Scientist: The nanobody covers a patch of strands, with adjoining loops and part of a helix, on a bacterial molybdopterin synthase catalytic subunit.

The target sequence is: MIQLTREAIDYHSISEAVRDPHHGAVVLFLGTVRDLTGEDRTLRLEYEAYEPMAKKKLQEILTQVQQQWPGAKVAIVHRLGVLDVGEVSVAVAVSTPHRAEAFAACRYVMEAIKADVPIWKKDINPEGKEQWVHPEEKTGSPATTAGSLQ

The starting nanobody is: DVQLVESGGGSVQAGGSLRLSCAASGKTSSIYVMGWFRQAPGKEREGVAAGLTWADATYYADSVKGRFTVSLDNAENTVYLQMNSLKPEDTALYYCAAGTDKNYLTLRVSRYDYWGQGTQVTVSS

In silico complex, binder last:
């Protein structure tokens, strides 16, 4: 199951939809909006997509999962539009016979979404401006995990 | 290992136009967002406009919406800022910047890894 939605994600129903009597493992991954990442304060994000291509790329991810883990059941739901701190932007549910495959397939799906699916986020009404760092004196602020959740 | 060089700054009368260019060189395959920032004397550096290198998506500060347009030429690794209807408050040192976070279209200074030296824009009354 693949869905792009502007409504709140019902991740309980998503995890239930992938259950199978032959599968002993279900993994549910939730990407959520964080309030702080390093020095950056986030109040709200807006997720945008090239929706036709995003749906196509998500389907290709499911096809790859079936090739690598035959019989795995996968659901992917990504929320678009404006999200507040704590809201769920993406839910990935995977069921497999045994837990090792469920973890591996879920990780594969999330990494592939970030690499190949044209979904991105924008800050809305950012607050707290950072102090400027001279380009030649950049100290290597930690990379934020906010980008990695997409 | 990414170098950014701005050009196109100068002086113009209020209501006029300028077009800034920024050429990227080096390891440009890791660049997923390019943006323009500005800093007026005595003020903090602020985001002006940004665009993704891999999607037709742009983001503008409220103060420049409808007047400025960012565009990217991926074949030339160049980002442009078309500035129309310029105002004295647009006077600043304008910086080009590039970031490596593929899925984050932002005007936050902290999210940009590479910076140009800046080009001066002066708008007189």
């Amino acid at each position: 199951m693949i869905q792009l939605t502007r409504e709140a994600i019902d991740y309980h129903s998503i995890s239930e939809a992938v259950r199978d009597p032959h599968h002993g493992a279900v993994v549910l991954f939730l990407g959520t909006v964080r309030d702080l990442t390093g020095e950056d304060r986030t109040l709200r994000l807006e997720y945008e997509a090239y929706e036709p291509m995003a749906k196509k790329k998500l389907q290709e991810i499911l096809t790859q999962v079936q090739q690598q883990w035959p019989g795995a059941k996968v659901a992917i739901v990504h929320r678009l539009g404006v999200l507040d701190v704590g809201e769920v932007s993406v839910a990935v549910a995977v069921s497999t016979p045994h837990r090792a495959e469920a973890f591996a397939a879920c990780r594969y799906v999330m990494e592939a979404i970030k690499a190949d699916v044209p979904i991105w986020k924008k800050d809305i009404n950012p607050e707290g401006k950072e102090q400027w760092v001279h380009p030649e004196e950049k100290t290597g602020s930690p990379a934020t995990t906010a980008g990695s959740l997409q | 290992d990414v170098q950014l060089v701005e050009s196109g700054g100068g002086s113009v009368q209020a209501g006029g136009s300028l077009r800034l260019s920024c050429a990227a060189s080096g390891k440009t395959s890791s660049i997923y967002v390019m943006g323009w920032f500005r800093q007026a004397p005595g003020k903090e550096r602020e985001g002006v406009a940004a665009g993704l290198t891999w999607a037709d998506a742009t983001y503008y500060a409220d103060s420049v919406k409808g007047r400025f347009t960012v565009s990217l030429d991926n074949a030339e690794n160049t980002v442009y800022l078309q500035m129309n209807s310029l105002k004295p408050e647009d006077t600043a040192l304008y910086y080009c910047a590039a970031g490596t976070d593929k899925n984050y279209l932002t005007l936050r200074v902290s999210r940009y890894d590479y910076w140009g030296q800046g080009t001066q824009v002066t708008v007189s009354s």

How should I read the replacements?

Colleague: Each mutant alters the template, meaning the best nanobody so far, and numbering runs sequentially along each chain rather than by an antibody scheme. All structures and outcomes are computed predictions, assessed where the proteins meet, and none is measured.

Scientist: In CDR2, L52 rests against the target's W120. What does L52G do?

Colleague: It is predicted to be strongly deleterious, leaving no reliable bound pose. Glycine probably removes nonpolar support for the tryptophan ring.

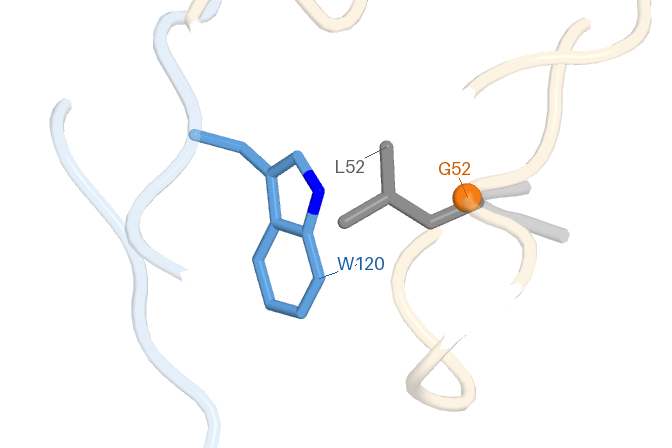
L52G beside target W120, with the old side chain gray, the new residue orange and the target blue. Only one of the repeated predictions is pictured each time, with dashes for its possible hydrogen bonds; the text follows the consensus of the predictions, so the two can differ.

Scientist: What about L52Y/D56W? Unlike L52, the binder's D56 has no steady target contact.

Colleague: The modelled interaction gets much weaker, and the nanobody cannot be placed confidently. Tyrosine may crowd target W120, but either replacement could be responsible.

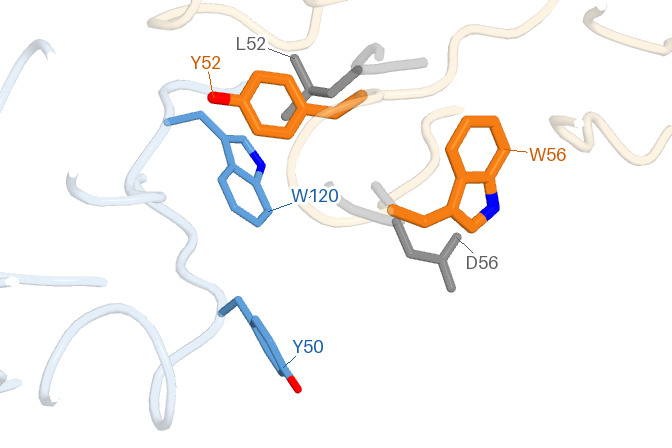
L52Y/D56W near target Y50 and W120.

Scientist: W54, also in CDR2, lies against target P118 and W120. How does W54Y fare?

Colleague: It is predicted to be neutral, so the template stays. The pose shifts, but tyrosine covers the same residues, suggesting that a smaller aromatic ring suffices.

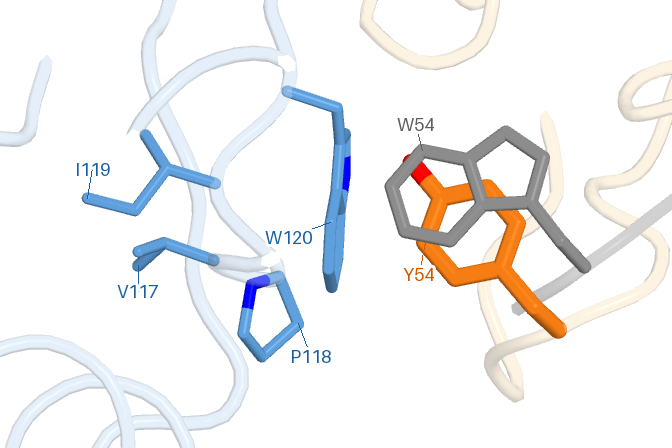
W54Y with target V117, P118, I119 and W120.

Scientist: In CDR3, Y104 touches target K121 and D123, hydrogen bonding to the latter. L105 touches target W120 and K122 and pairs its backbone with K121. What happens with Y104E/L105E?

Colleague: That mutant is expected to be a far weaker binder. No dependable pose emerges. Despite the nearby lysines, the glutamates probably sacrifice packing and bring negative charge close to target D123.

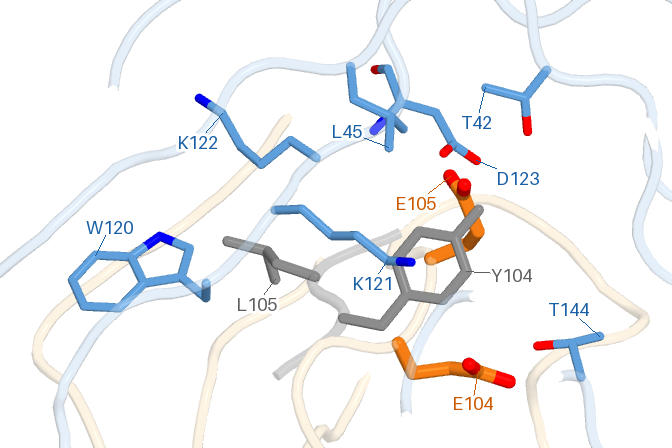
Y104E/L105E laid onto the earlier pose, near target W120 through D123.

Scientist: R111 in CDR3 forms a salt bridge with target D40 and a hydrogen bond to the backbone of target T37. And R111M?

Colleague: It outperforms the template in silico and is carried forward. The pose shifts, and methionine has no steady partner on the target. The contacts do not explain the gain.

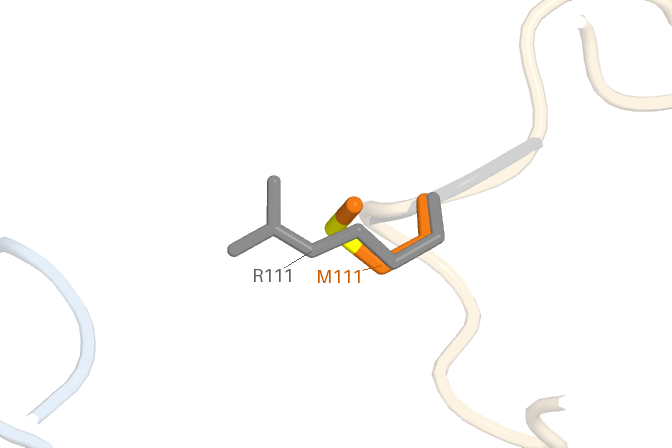
R111M, with the old binder laid onto the new pose and no target residue close enough to draw.

Scientist: Back in CDR2, A55 touches target W120. What does A55P change?

Colleague: The modelled interaction stays about the same, and alanine is kept. In a shifted pose, proline also reaches target Y50 and P118. There seems to be room for its ring, though the added contacts bring no clear benefit.

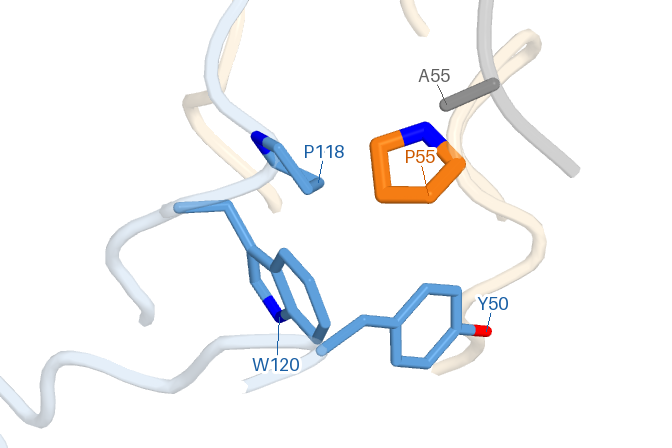
A55P among target Y50, P118 and W120.

Scientist: K102 in CDR3 hydrogen bonds to the backbone of A115 in the target helix. How about K102M?

Colleague: It is predicted to be deleterious. The pose moves, and methionine lies against A115 without that bond. Nonpolar contact apparently cannot make up for lysine's donor group.

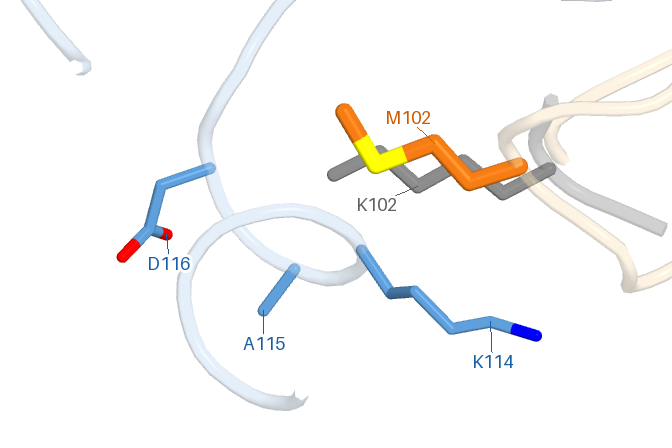
K102M beside target K114, A115 and D116.

Scientist: Further along CDR3, T106 hydrogen bonds to target D123. What follows from T106V?

Colleague: It underperforms heavily in silico, with no trustworthy pose. Valine has nearly the shape of threonine but lacks its hydroxyl, which points to the lost hydrogen bond as the cause.

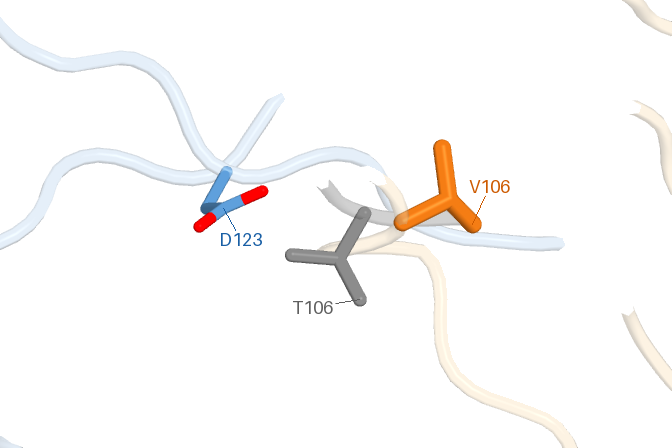
T106V laid onto the earlier pose beside target D123.

Scientist: Take Y59M/Y104F. In this template, Y59 of CDR2 touches target K122 and bonds to the D123 backbone, while Y104 lies against target K121 and D123.

Colleague: This is expected to be a stronger binder, and it becomes the template, retaining R111M. M59 only grazes target K122 and D123, while F104 keeps the ring's contacts and adds target L45. As the pose shifts, binder A55 reaches target Y50, binder L105 gains backbone pairing with target D123, and binder T106 packs against that aspartate. Better nonpolar packing and backbone pairing may explain the gain, but neither replacement can be credited alone.

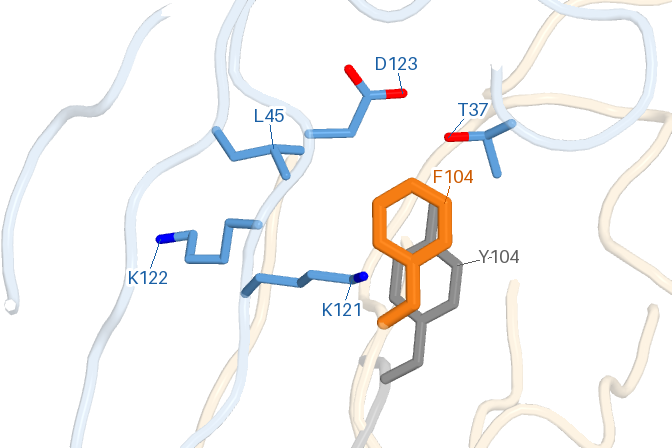
Y104F with target L45, K121 and D123.

Scientist: M59 now just brushes target K122 and D123. What does M59N give?

Colleague: It performs on a par with the template in silico, so methionine stays. Asparagine packs against target K122 and hydrogen bonds to both backbone and side chain of D123. The backbones of binder T58 and L107 also gain bonds, to K122 and D123 respectively. However, binder L105, T106 and R108 each give up contact of one kind with D123, so gains and losses may cancel.

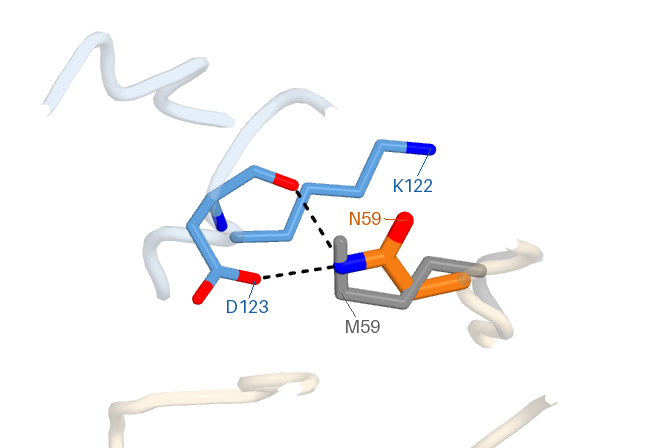
M59N near target K122 and D123, with the old binder laid onto the new pose.

Scientist: R108 in CDR3 packs against target D123 and forms a salt bridge with it, and L52 still meets target W120. What about L52M/R108N?

Colleague: The modelled interaction gets weaker. Methionine still meets W120, but asparagine only skims target L36, E39, R41 and D123. The missing salt bridge is a plausible cause, although L52M may contribute.

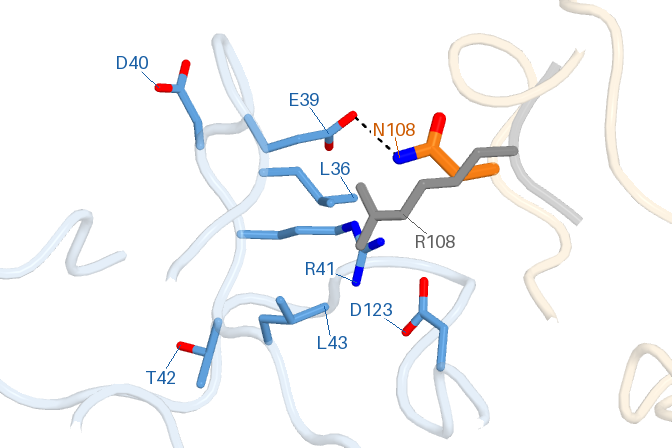
R108N near target L36, E39, R41 and D123.

Scientist: And R108D/S110V? That changes the same arginine along with a CDR3 serine that now has no steady contact.

Colleague: It is expected to be a weaker binder. D108 forms a salt bridge with target R41 but sits near the like charge of target E39, which V110 scarcely reaches. The new bridge may not repay that repulsion and the loss of the old one.

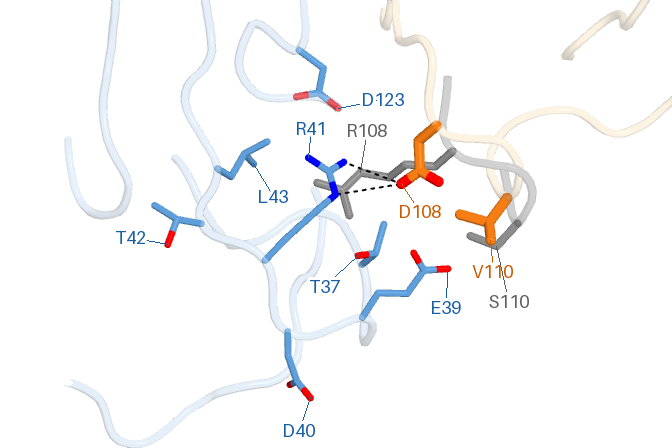
R108D/S110V near target E39, R41 and D123.

Scientist: The backbone of binder D56 now bonds to target Y50, and R108 has its bridge to target D123. How does D56E/R108Y compare?

Colleague: It underperforms the template in silico. E56 preserves the backbone bond, and tyrosine lies against target L36, R41 and D123. All these R108 mutants lose the positive charge, suggesting that it matters, though each carries another replacement too.

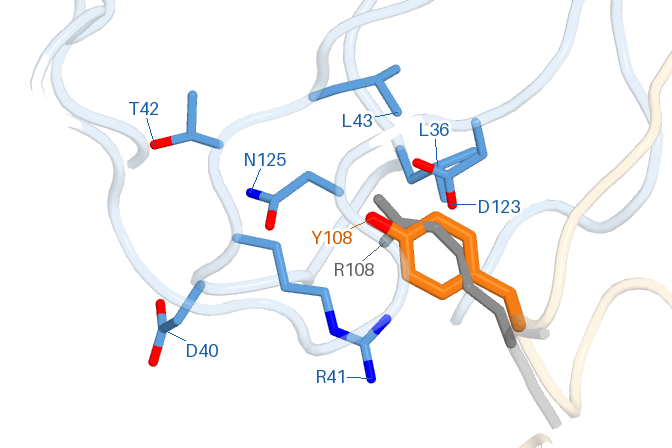
R108Y among target L36, R41 and D123.

Scientist: L105 pairs its backbone with target K121 and D123 and touches K122. What does L105Y do?

Colleague: It is predicted to be neutral, and leucine remains. In a shifted pose, tyrosine keeps the pairing, packs along target W120, K121 and K122, and hydrogen bonds to target E48. Binder R108 adds bonds to the backbones of target T42 and N125. Perhaps the new polar contacts merely replace bonds to water.

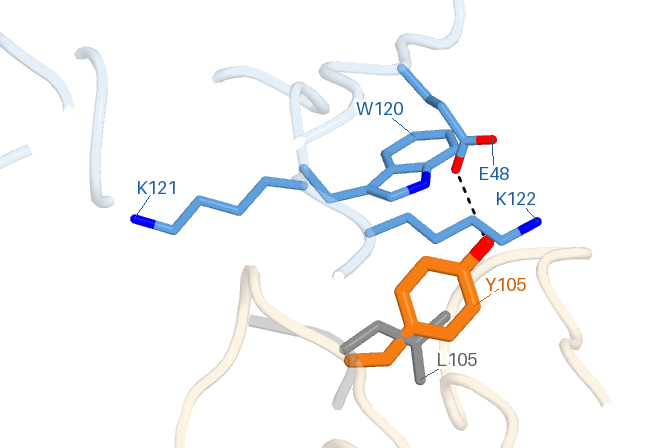
L105Y with target E48, W120, K121 and K122.

Scientist: With L52 against target W120, and M59 lightly touching target K122 and D123, what comes of L52W/M59I?

Colleague: The pair is predicted to be highly deleterious, and no convincing pose is found. Tryptophan may be too bulky beside W120, though branched isoleucine could also disturb CDR2.

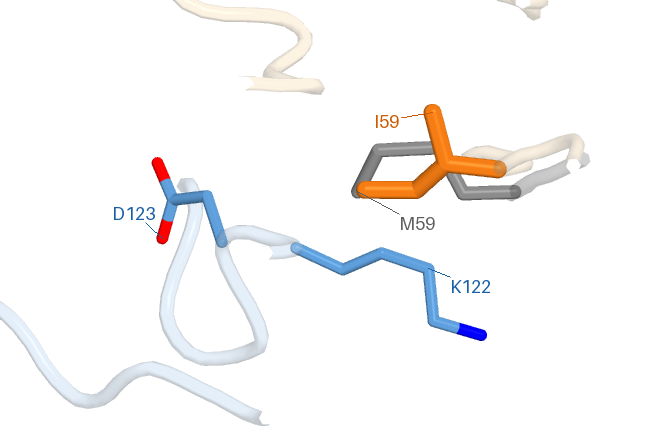
M59I beside target K122 and D123.

Scientist: What about L105D, where leucine runs alongside target K121 through D123?

Colleague: The modelled interaction gets far weaker, and the pose becomes uncertain. Since leucine and tyrosine both fit, this position probably needs a sizeable uncharged side chain. Aspartate offers little packing surface and is costly to take out of water.

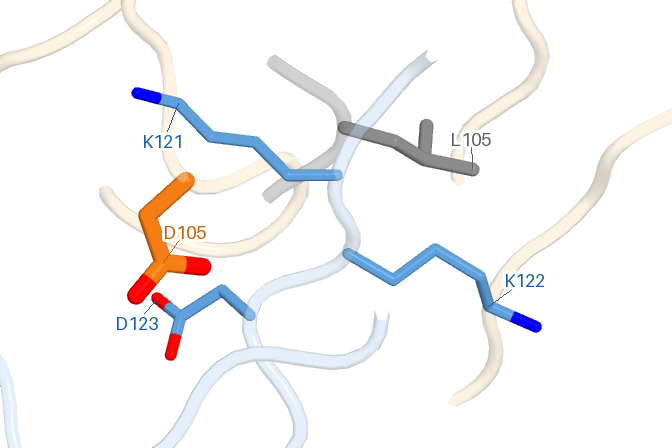
L105D laid onto the earlier pose beside target K121, K122 and D123.

Scientist: A55 touches target Y50 and W120, and F104 touches target L45, K121 and D123. What happens with A55G/F104R?

Colleague: It is expected to be a much weaker binder. The pose shifts, and glycine loses W120 and hardly reaches Y50. Arginine gains a salt bridge with D123, but loses L45 and lies against the like-charged K121. Lost packing and repulsion could both contribute, and the replacements cannot be separated.

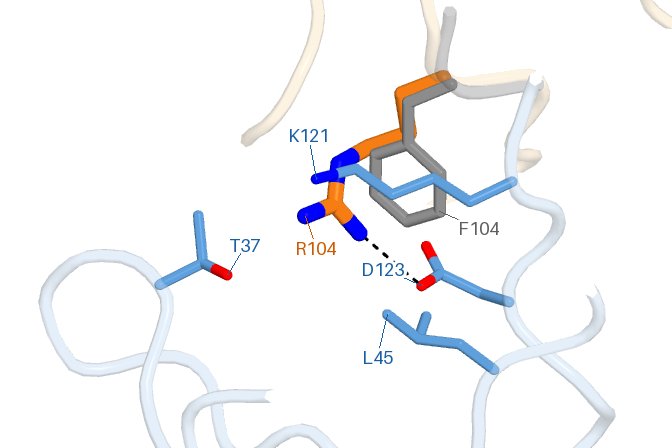
F104R near target L45, K121 and D123, with the old binder laid onto the new pose.

Scientist: Which design comes out best overall?

Colleague: The one carrying Y59M/Y104F/R111M. It far outperforms the starting nanobody in silico, and its interface is predicted with confidence.

Its sequence is: DVQLVESGGGSVQAGGSLRLSCAASGKTSSIYVMGWFRQAPGKEREGVAAGLTWADATMYADSVKGRFTVSLDNAENTVYLQMNSLKPEDTALYYCAAGTDKNFLTLRVSMYDYWGQGTQVTVSS

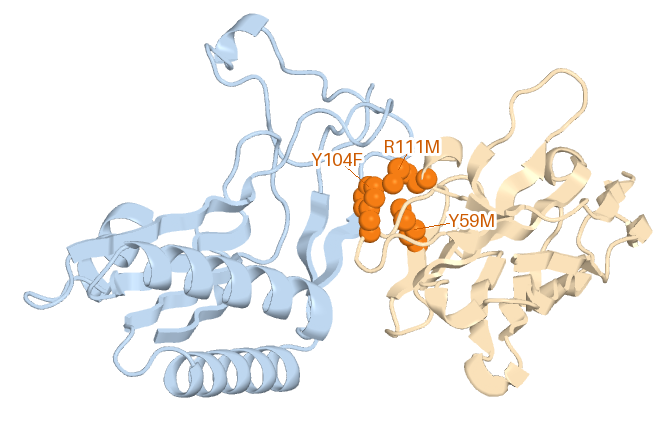
The whole final complex, with the target pale blue, the binder pale orange and the side chains from Y59M/Y104F/R111M as orange spheres.

Scientist: So what does this target want from a binder?

Colleague: The predictions favor a binder built around the target strand from W120 to D123. CDR2 surrounds target W120 with nonpolar side chains: a medium aliphatic one at 52, an aromatic at 54, and small ones at 55 and 57, with proline tolerated at 55. CDR3 pairs its backbone with that strand through N103 and L105. Leucine or tyrosine suits binder position 105, and phenylalanine at 104 reaches target L45.

They also favor specific polar groups on the binder: a donor at 102 for the target helix backbone, and a hydroxyl at 106 and probably a positive charge at 108, both for target D123. Binder position 59 accepts methionine or asparagine, and methionine is preferred at 111 despite arginine's salt bridge.

They argue against glycine at 52, methionine at 102, aspartate at 105 and valine at 106. With less certainty, because the replacements come in pairs, they also disfavor bulky aromatics at 52, glycine at 55 and either charge at 104. Extra contacts alone do not ensure a stronger modelled interaction, so the priority is to preserve the packing around target W120 and the polar network around target D123.